Q: The target is ribosome-binding factor A from Ureaplasma: MANEVRVARLESLIKDVINNALANEINDKIAKLARVTAVRLSNDLSVAKIFLDAHKRESMLKVLENVNKVSGLLRSKLAAEWTSYKVPELRFVIDETIDYANHIDELFKKIKQQEN

The starting design is a 63-residue minibinder: MSVKEMREEIEKLIKIIKSPKRRRELMELVDDIEGLPEESASKLLEKILIKLREFKAEVEANQ

Folding the sequences together gives this model.
Amino acid sequence: MANEVRVARLESLIKDVINNALANEINDKIAKLARVTAVRLSNDLSVAKIFLDAHKRESMLKVLENVNKVSGLLRSKLAAEWTSYKVPELRFVIDETIDYANHIDELFKKIKQQEN
Amino acid sequence: MSVKEMREEIEKLIKIIKSPKRRRELMELVDDIEGLPEESASKLLEKILIKLREFKAEVEANQ
């Protein structure tokens, strides 16, 4: 319980720091299009999985590529705010929520065509 | 409703789908969704529940 509260607090800190850095502290015009939608920090605090969305879905691969190029700078910005022994490794991934929503719709279309 | 509770309800409702292949595909999708952050997983599992309940109602209306 206490561990989960601490993890949630740290996830919120990561989200806030990285979003601010993307908006205000990096020079890469394409990476600045990214928005952090969620952070999932491992229980040992060694890895932070950072979920990204952007204005245009079709640009997400390019956005992810460019965010990865500035990952070291983003980690440095987090380090300035980090109070624990180790700064987590940042792993950026595309937020796939809309892709899953579309997959759900397609699957049920198939089910209805075949069984109803 | 929690992610766990939504999964349990999906497991009950999935039996309305006759095809074992389609049931397997849906549960594989549910498994993948549970790996997402909780807020995203909740929204997507809720969407699945709504779809299952709608399908169940359609099947029952045709009987």

Where do they meet?

A: Mainly along the target helix from T97 to E115. Binder helices 2 and 3 cover its hydrophobic Y100, I104, L107, F108 and I111, which are flanked by charged D105, K110 and K112. The turn between those binder helices reaches target strand residues A38, R40 and F51. All structures and binding outcomes here are computed predictions, not experimental measurements.

Q: Binder loop residue L36 rests on target Y100, while E38 in helix 3 has no steady partner. Up, down, or flat: predicted binding after L36S+E38M?

A: Flat. S36 only grazes Y100, and M38 finds no partner either. The starting design remains the parent, the best so far.

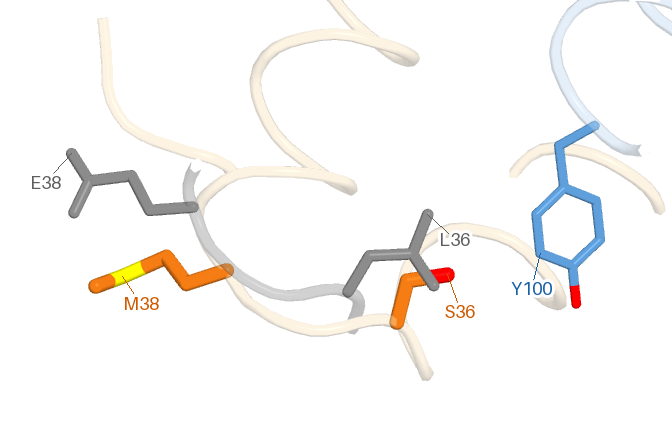
L36S+E38M beside target Y100, with old side chains gray, new ones orange and target residues blue. Only one of the repeated predictions is pictured each time, with dashes for its possible hydrogen bonds; a bond that most other predictions lack is treated as absent in the text.

Q: In binder helix 2, R22 touches target K110 and I111 and hydrogen-bonds to Q114, while D32 meets target Y100. Tell me if R22L+D32K compromises predicted binding.

A: It doesn't; it strengthens it, and this mutant becomes the parent. L22 lies against K110, I111 and Q114, K32 keeps Y100, and binder E25 gains a salt bridge to K110. Removing a positive charge beside K110 may help, though neither swap is tested alone.

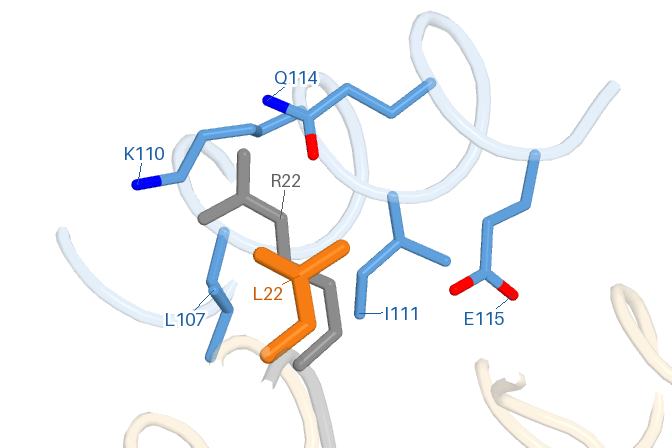
R22L among target L107, K110, I111, Q114 and E115.

Q: Binder E39, in helix 3, makes no lasting target contact. Answer with up, down, or flat: how does E39H affect modelled binding?

A: Flat. Histidine makes none either, which probably explains it. The parent stays.

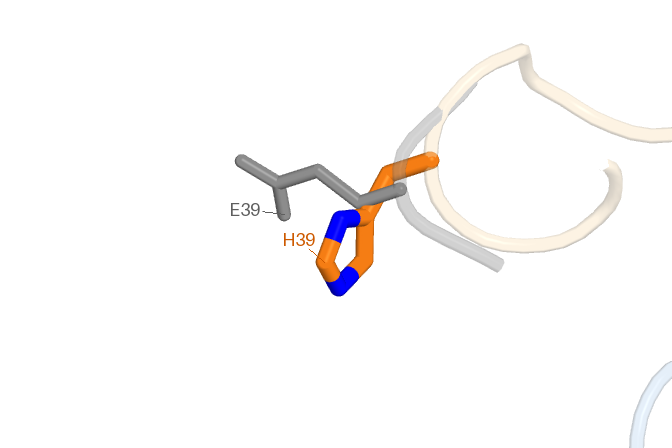
E39H, with no target residue close enough to draw.

Q: In a binder loop, I17 touches target I111, and S19 has a backbone hydrogen bond with target E115. Identify the impact of I17N+S19R on binding strength.

A: Predicted strength is about the same, so neither swap is kept. N17 still meets I111, while R19 trades the E115 bond for contact with target Q114. Binder K18 also loses its E115 bond, suggesting this loop has some latitude.

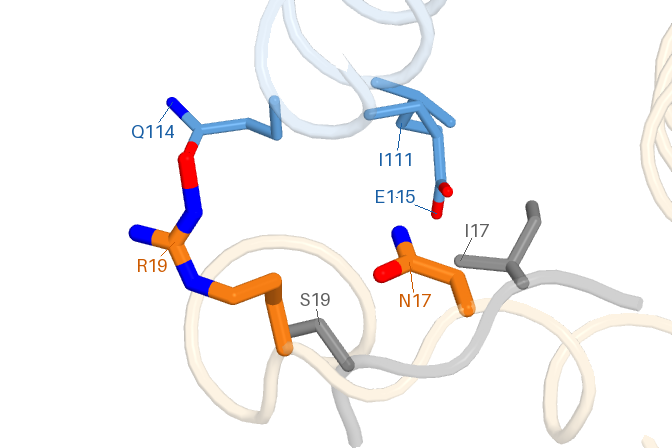
I17N+S19R near target I111, Q114 and E115.

Q: Binder I16 in helix 1 brushes target E115, and L29 in helix 2 nestles against target Y100, H103 and I104. Up, down, or flat after I16F+L29H?

A: Predicted binding is down, so the parent stands. F16 still only brushes E115, while H29 keeps just H103. A polar ring probably suits this hydrophobic patch poorly, although I16F may contribute.

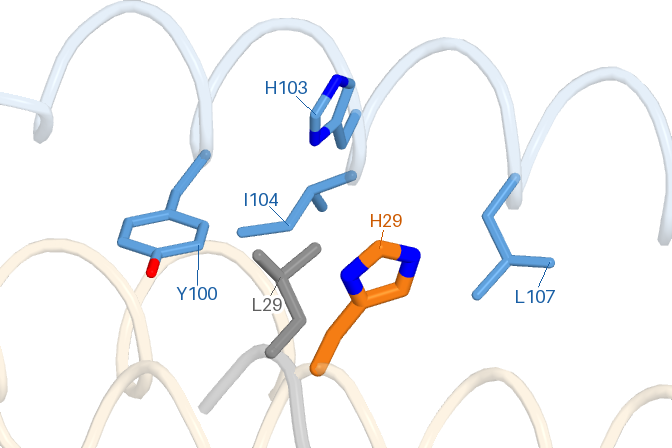
L29H with target Y100, H103, I104 and L107.

Q: Binder L22 contacts target K110, I111 and Q114. Binder L36 touches target T97 and Y100, with a backbone hydrogen bond to target R40. Does L22Y+L36V compromise binding?

A: No, predicted binding is intact, and the parent is unchanged. Y22 adds target L107 and a hydrogen bond to Q114, but V36 retains only Y100, and binder E25 loses its salt bridge. Gains and losses may cancel.

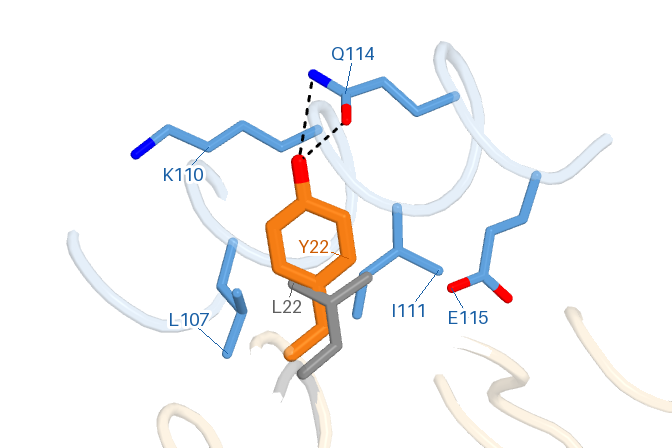
L22Y among target L107, K110, I111, Q114 and E115.

Q: Binder loop residue K18 has a backbone hydrogen bond with target E115. Does K18R send modelled binding up, down, or leave it flat?

A: Flat, so the parent stays. Arginine keeps the bond, which presumably depends little on the side chain.

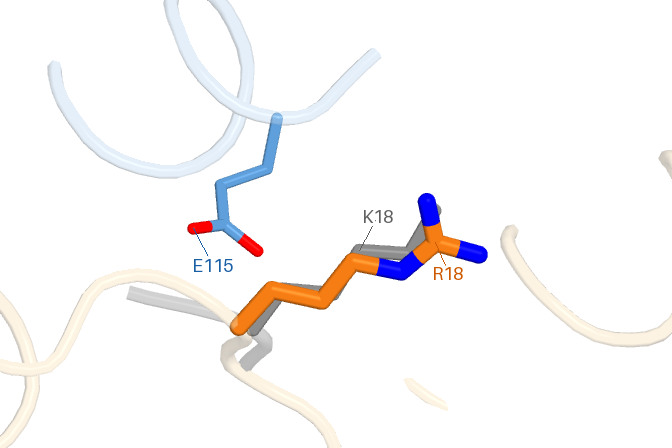
K18R beside target E115.

Q: E58 in binder helix 3 forms a salt bridge with target K112. What is the impact of E58M?

A: Computed binding strength is essentially unaffected, and the swap is dropped. Methionine lies against K112 instead, so the charge pair seems replaceable.

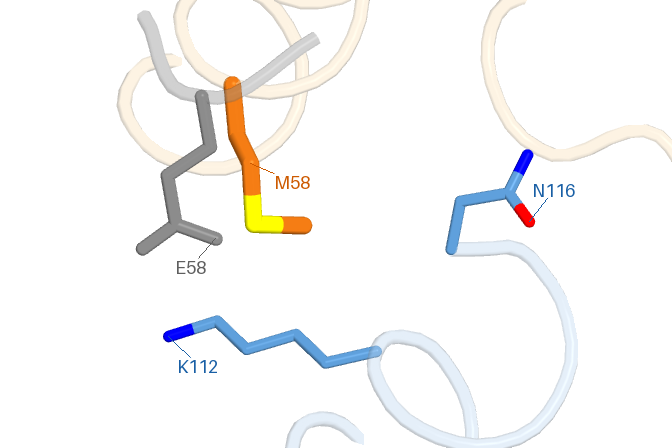
E58M near target K112 and N116.

Q: I33 in binder helix 2 touches target Y100 and I104. Up, down, or flat: predicted binding after I33L?

A: Down, so isoleucine stays. Leucine keeps Y100 but loses I104, and binder E25 and L36 lose target L107 and T97, respectively. The two side chains are the same size, so the position of the branch probably matters for fit.

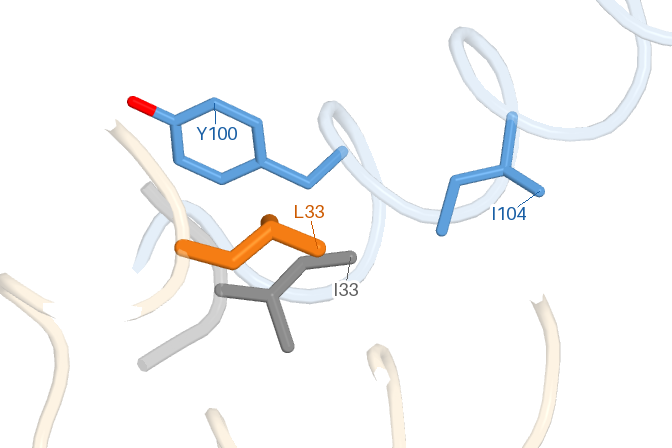
I33L with target Y100 and I104.

Q: Back to binder L22, against target K110, I111 and Q114. Tell me if L22E compromises binding.

A: No, modelled binding is intact, though the parent keeps leucine. Glutamate touches K110 and I111 and forms a salt bridge with K110, while binder I33 and I48 lose hydrophobic contacts. Leucine, tyrosine and glutamate mutants fare alike, perhaps because none puts a positive charge here.

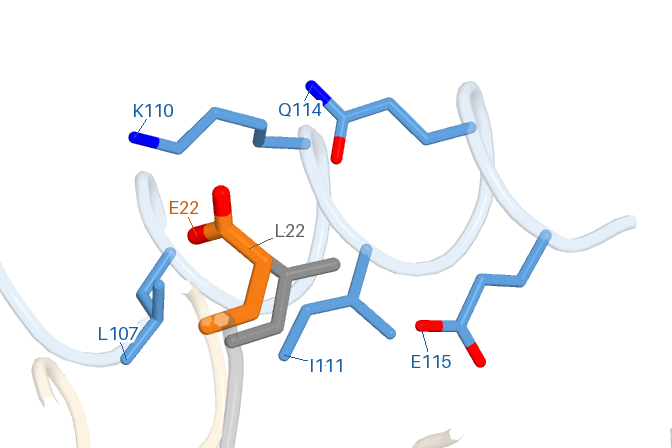
L22E among target L107, K110, I111, Q114 and E115.

Q: G35, ending binder helix 2, has a backbone hydrogen bond with target R40. Binder K51 in helix 3 touches target I104 and F108 and pairs with D105. Up, down, or flat for G35E+K51N?

A: Flat in the prediction, and neither swap carries forward. E35 preserves the backbone bond, while N51 keeps only F108. That salt bridge to D105 appears dispensable in this mutant.

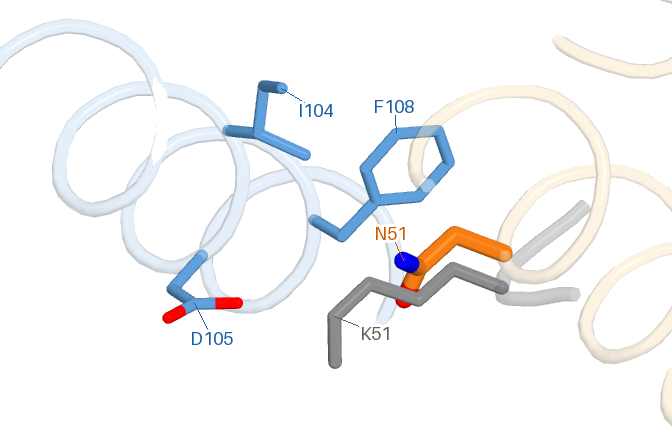
K51N near target I104, D105 and F108.

Q: In the binder's loops, K18 bonds to target E115, and P37 sits on target A38 and F51. Identify the impact of K18R+P37G.

A: Predicted binding strength increases, making this the parent. R18 keeps its backbone bond, G37 only skims the target strands, and binder E34 gains a backbone hydrogen bond to target R40. Since K18R alone is flat, P37G is the likely cause, perhaps because glycine lets the turn settle in a way that rigid proline cannot.

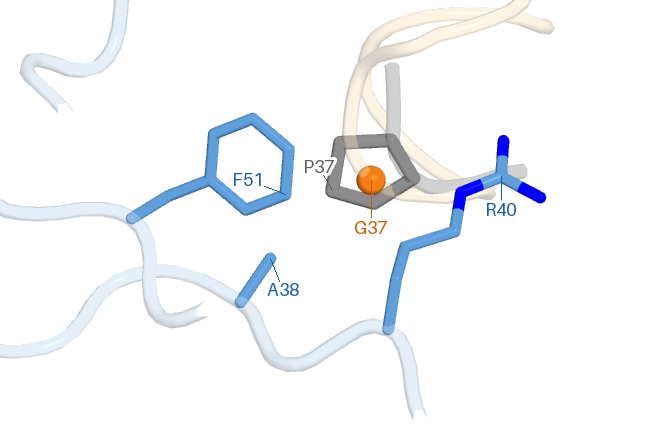
P37G beside target A38, R40 and F51.

Q: In binder helix 2, E25 touches target L107 and pairs with K110, while L29 meets target Y100, H103 and I104. Up, down, or flat: predicted binding after E25G+L29K?

A: Far down, so the parent holds. G25 loses the salt bridge and scarcely reaches L107, and K29 merely grazes H103. A charge facing a hydrophobic patch and a helix-loosening glycine could both be costly.

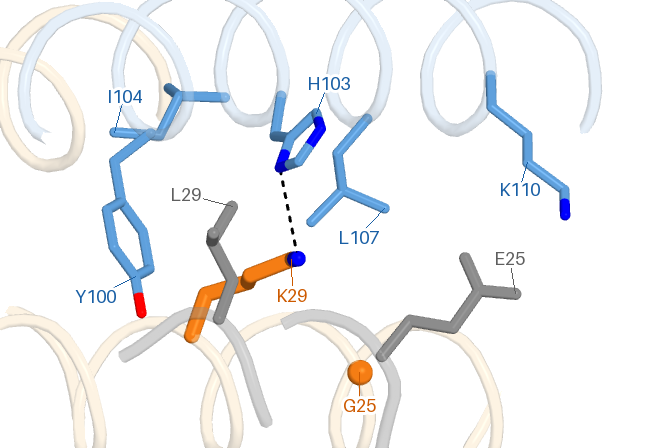
E25G+L29K with target Y100, H103, I104, L107 and K110.

Q: Binder E38, in helix 3, now brushes target R40. Does E38M compromise predicted binding?

A: It doesn't; it strengthens it, and the swap joins the parent. Methionine also just brushes R40, so the contacts don't explain the gain. The earlier flat result came with L36S and a different parent, either of which might mask a benefit.

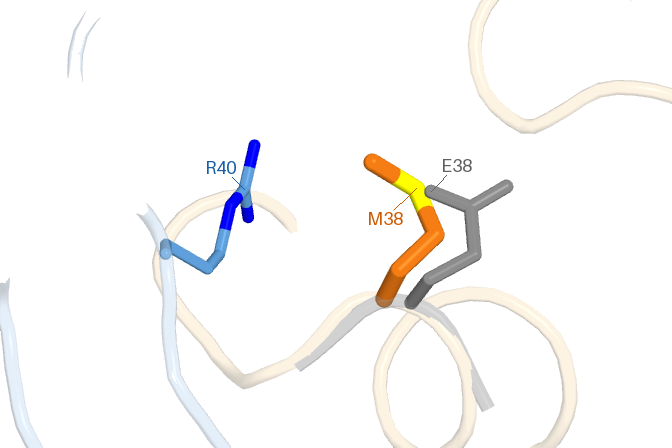
E38M beside target R40.

Q: L52 in binder helix 3 leans on target F108. Answer with up, down, or flat: how does L52F affect modelled binding?

A: Down sharply, and leucine stays. F52 still meets F108, but binder K51 loses target I104, and binder L36 loses target T97. The bulkier ring may disturb how the helices seat.

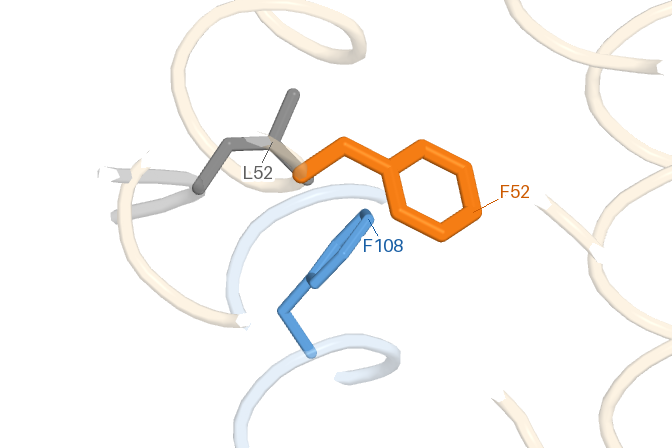
L52F against target F108.

Q: Binder S19 has its backbone bond with target E115, and L29 sits against target Y100, H103 and I104. What does S19N+L29M do to binding strength?

A: Predicted strength decreases greatly, so both swaps are discarded. N19 keeps its bond and adds one to target Q114, and M29 keeps its partners and adds target L107, although binder L36 loses target T97. These contacts hardly explain so large a drop. Every mutant replacing L29 does worse, hinting that leucine's shape matters, but each carries a second swap.

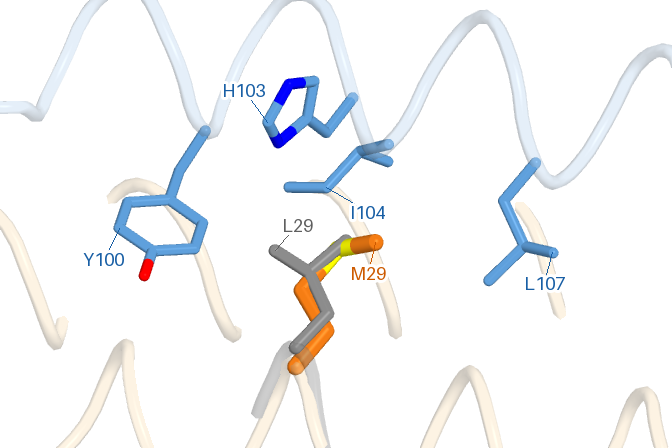
L29M with target Y100, H103, I104 and L107.

Q: I16 in binder helix 1 only grazes target E115. Up, down, or flat: predicted binding after I16E?

A: Flat, leaving the parent in place. Glutamate has no steady target contact, consistent with a peripheral position.

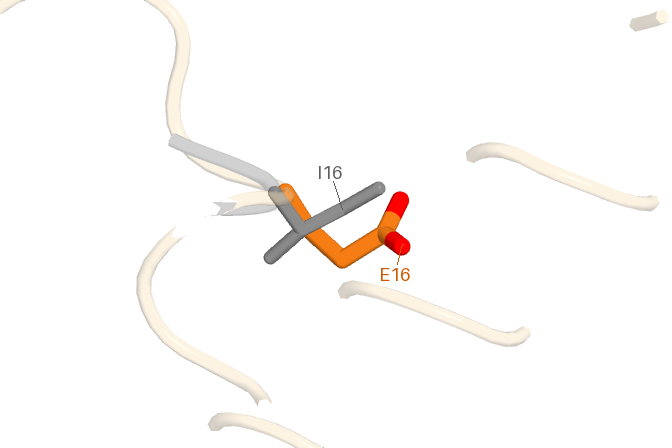
I16E, with no target residue near enough to show.

Q: Which design is best overall?

A: The one carrying K18R+R22L+D32K+P37G+E38M, which has a confidently modelled interface and is predicted to bind far better than the start: MSVKEMREEIEKLIKIIRSPKLRRELMELVDKIEGLGMESASKLLEKILIKLREFKAEVEANQ

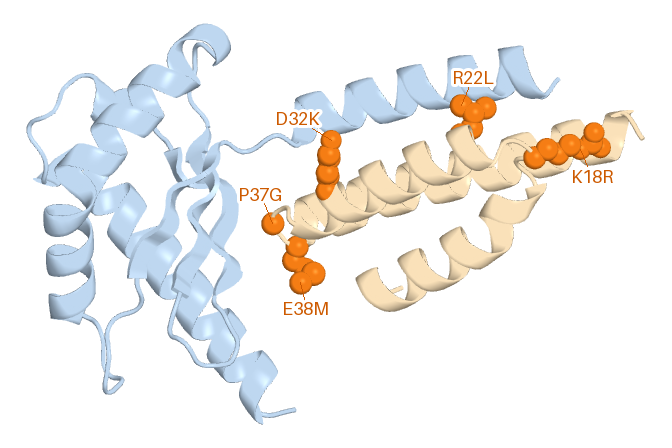
The final complex, with the target pale blue, the binder pale orange and side chains that differ from the start as orange spheres.

Q: What does this target want from a binder?

A: The predictions favor closely fitting hydrophobic side chains along target Y100, I104, L107, F108 and I111, supplied by binder L26, L29, I33, L44, I48, L52 and F55. Of those varied, they favor isoleucine at 33, leucine at 52 and probably leucine at 29. Even conservative swaps such as I33L and L52F are best avoided.

Around that core, they lean toward a neutral or acidic residue at binder position 22 beside target K110, flexible glycine at 37 and, in that setting, methionine at 38. Binder positions 17, 18 and 39 tolerate the swaps tried, and the salt bridges from binder K51 and E58 appear to matter less than the hydrophobic fit.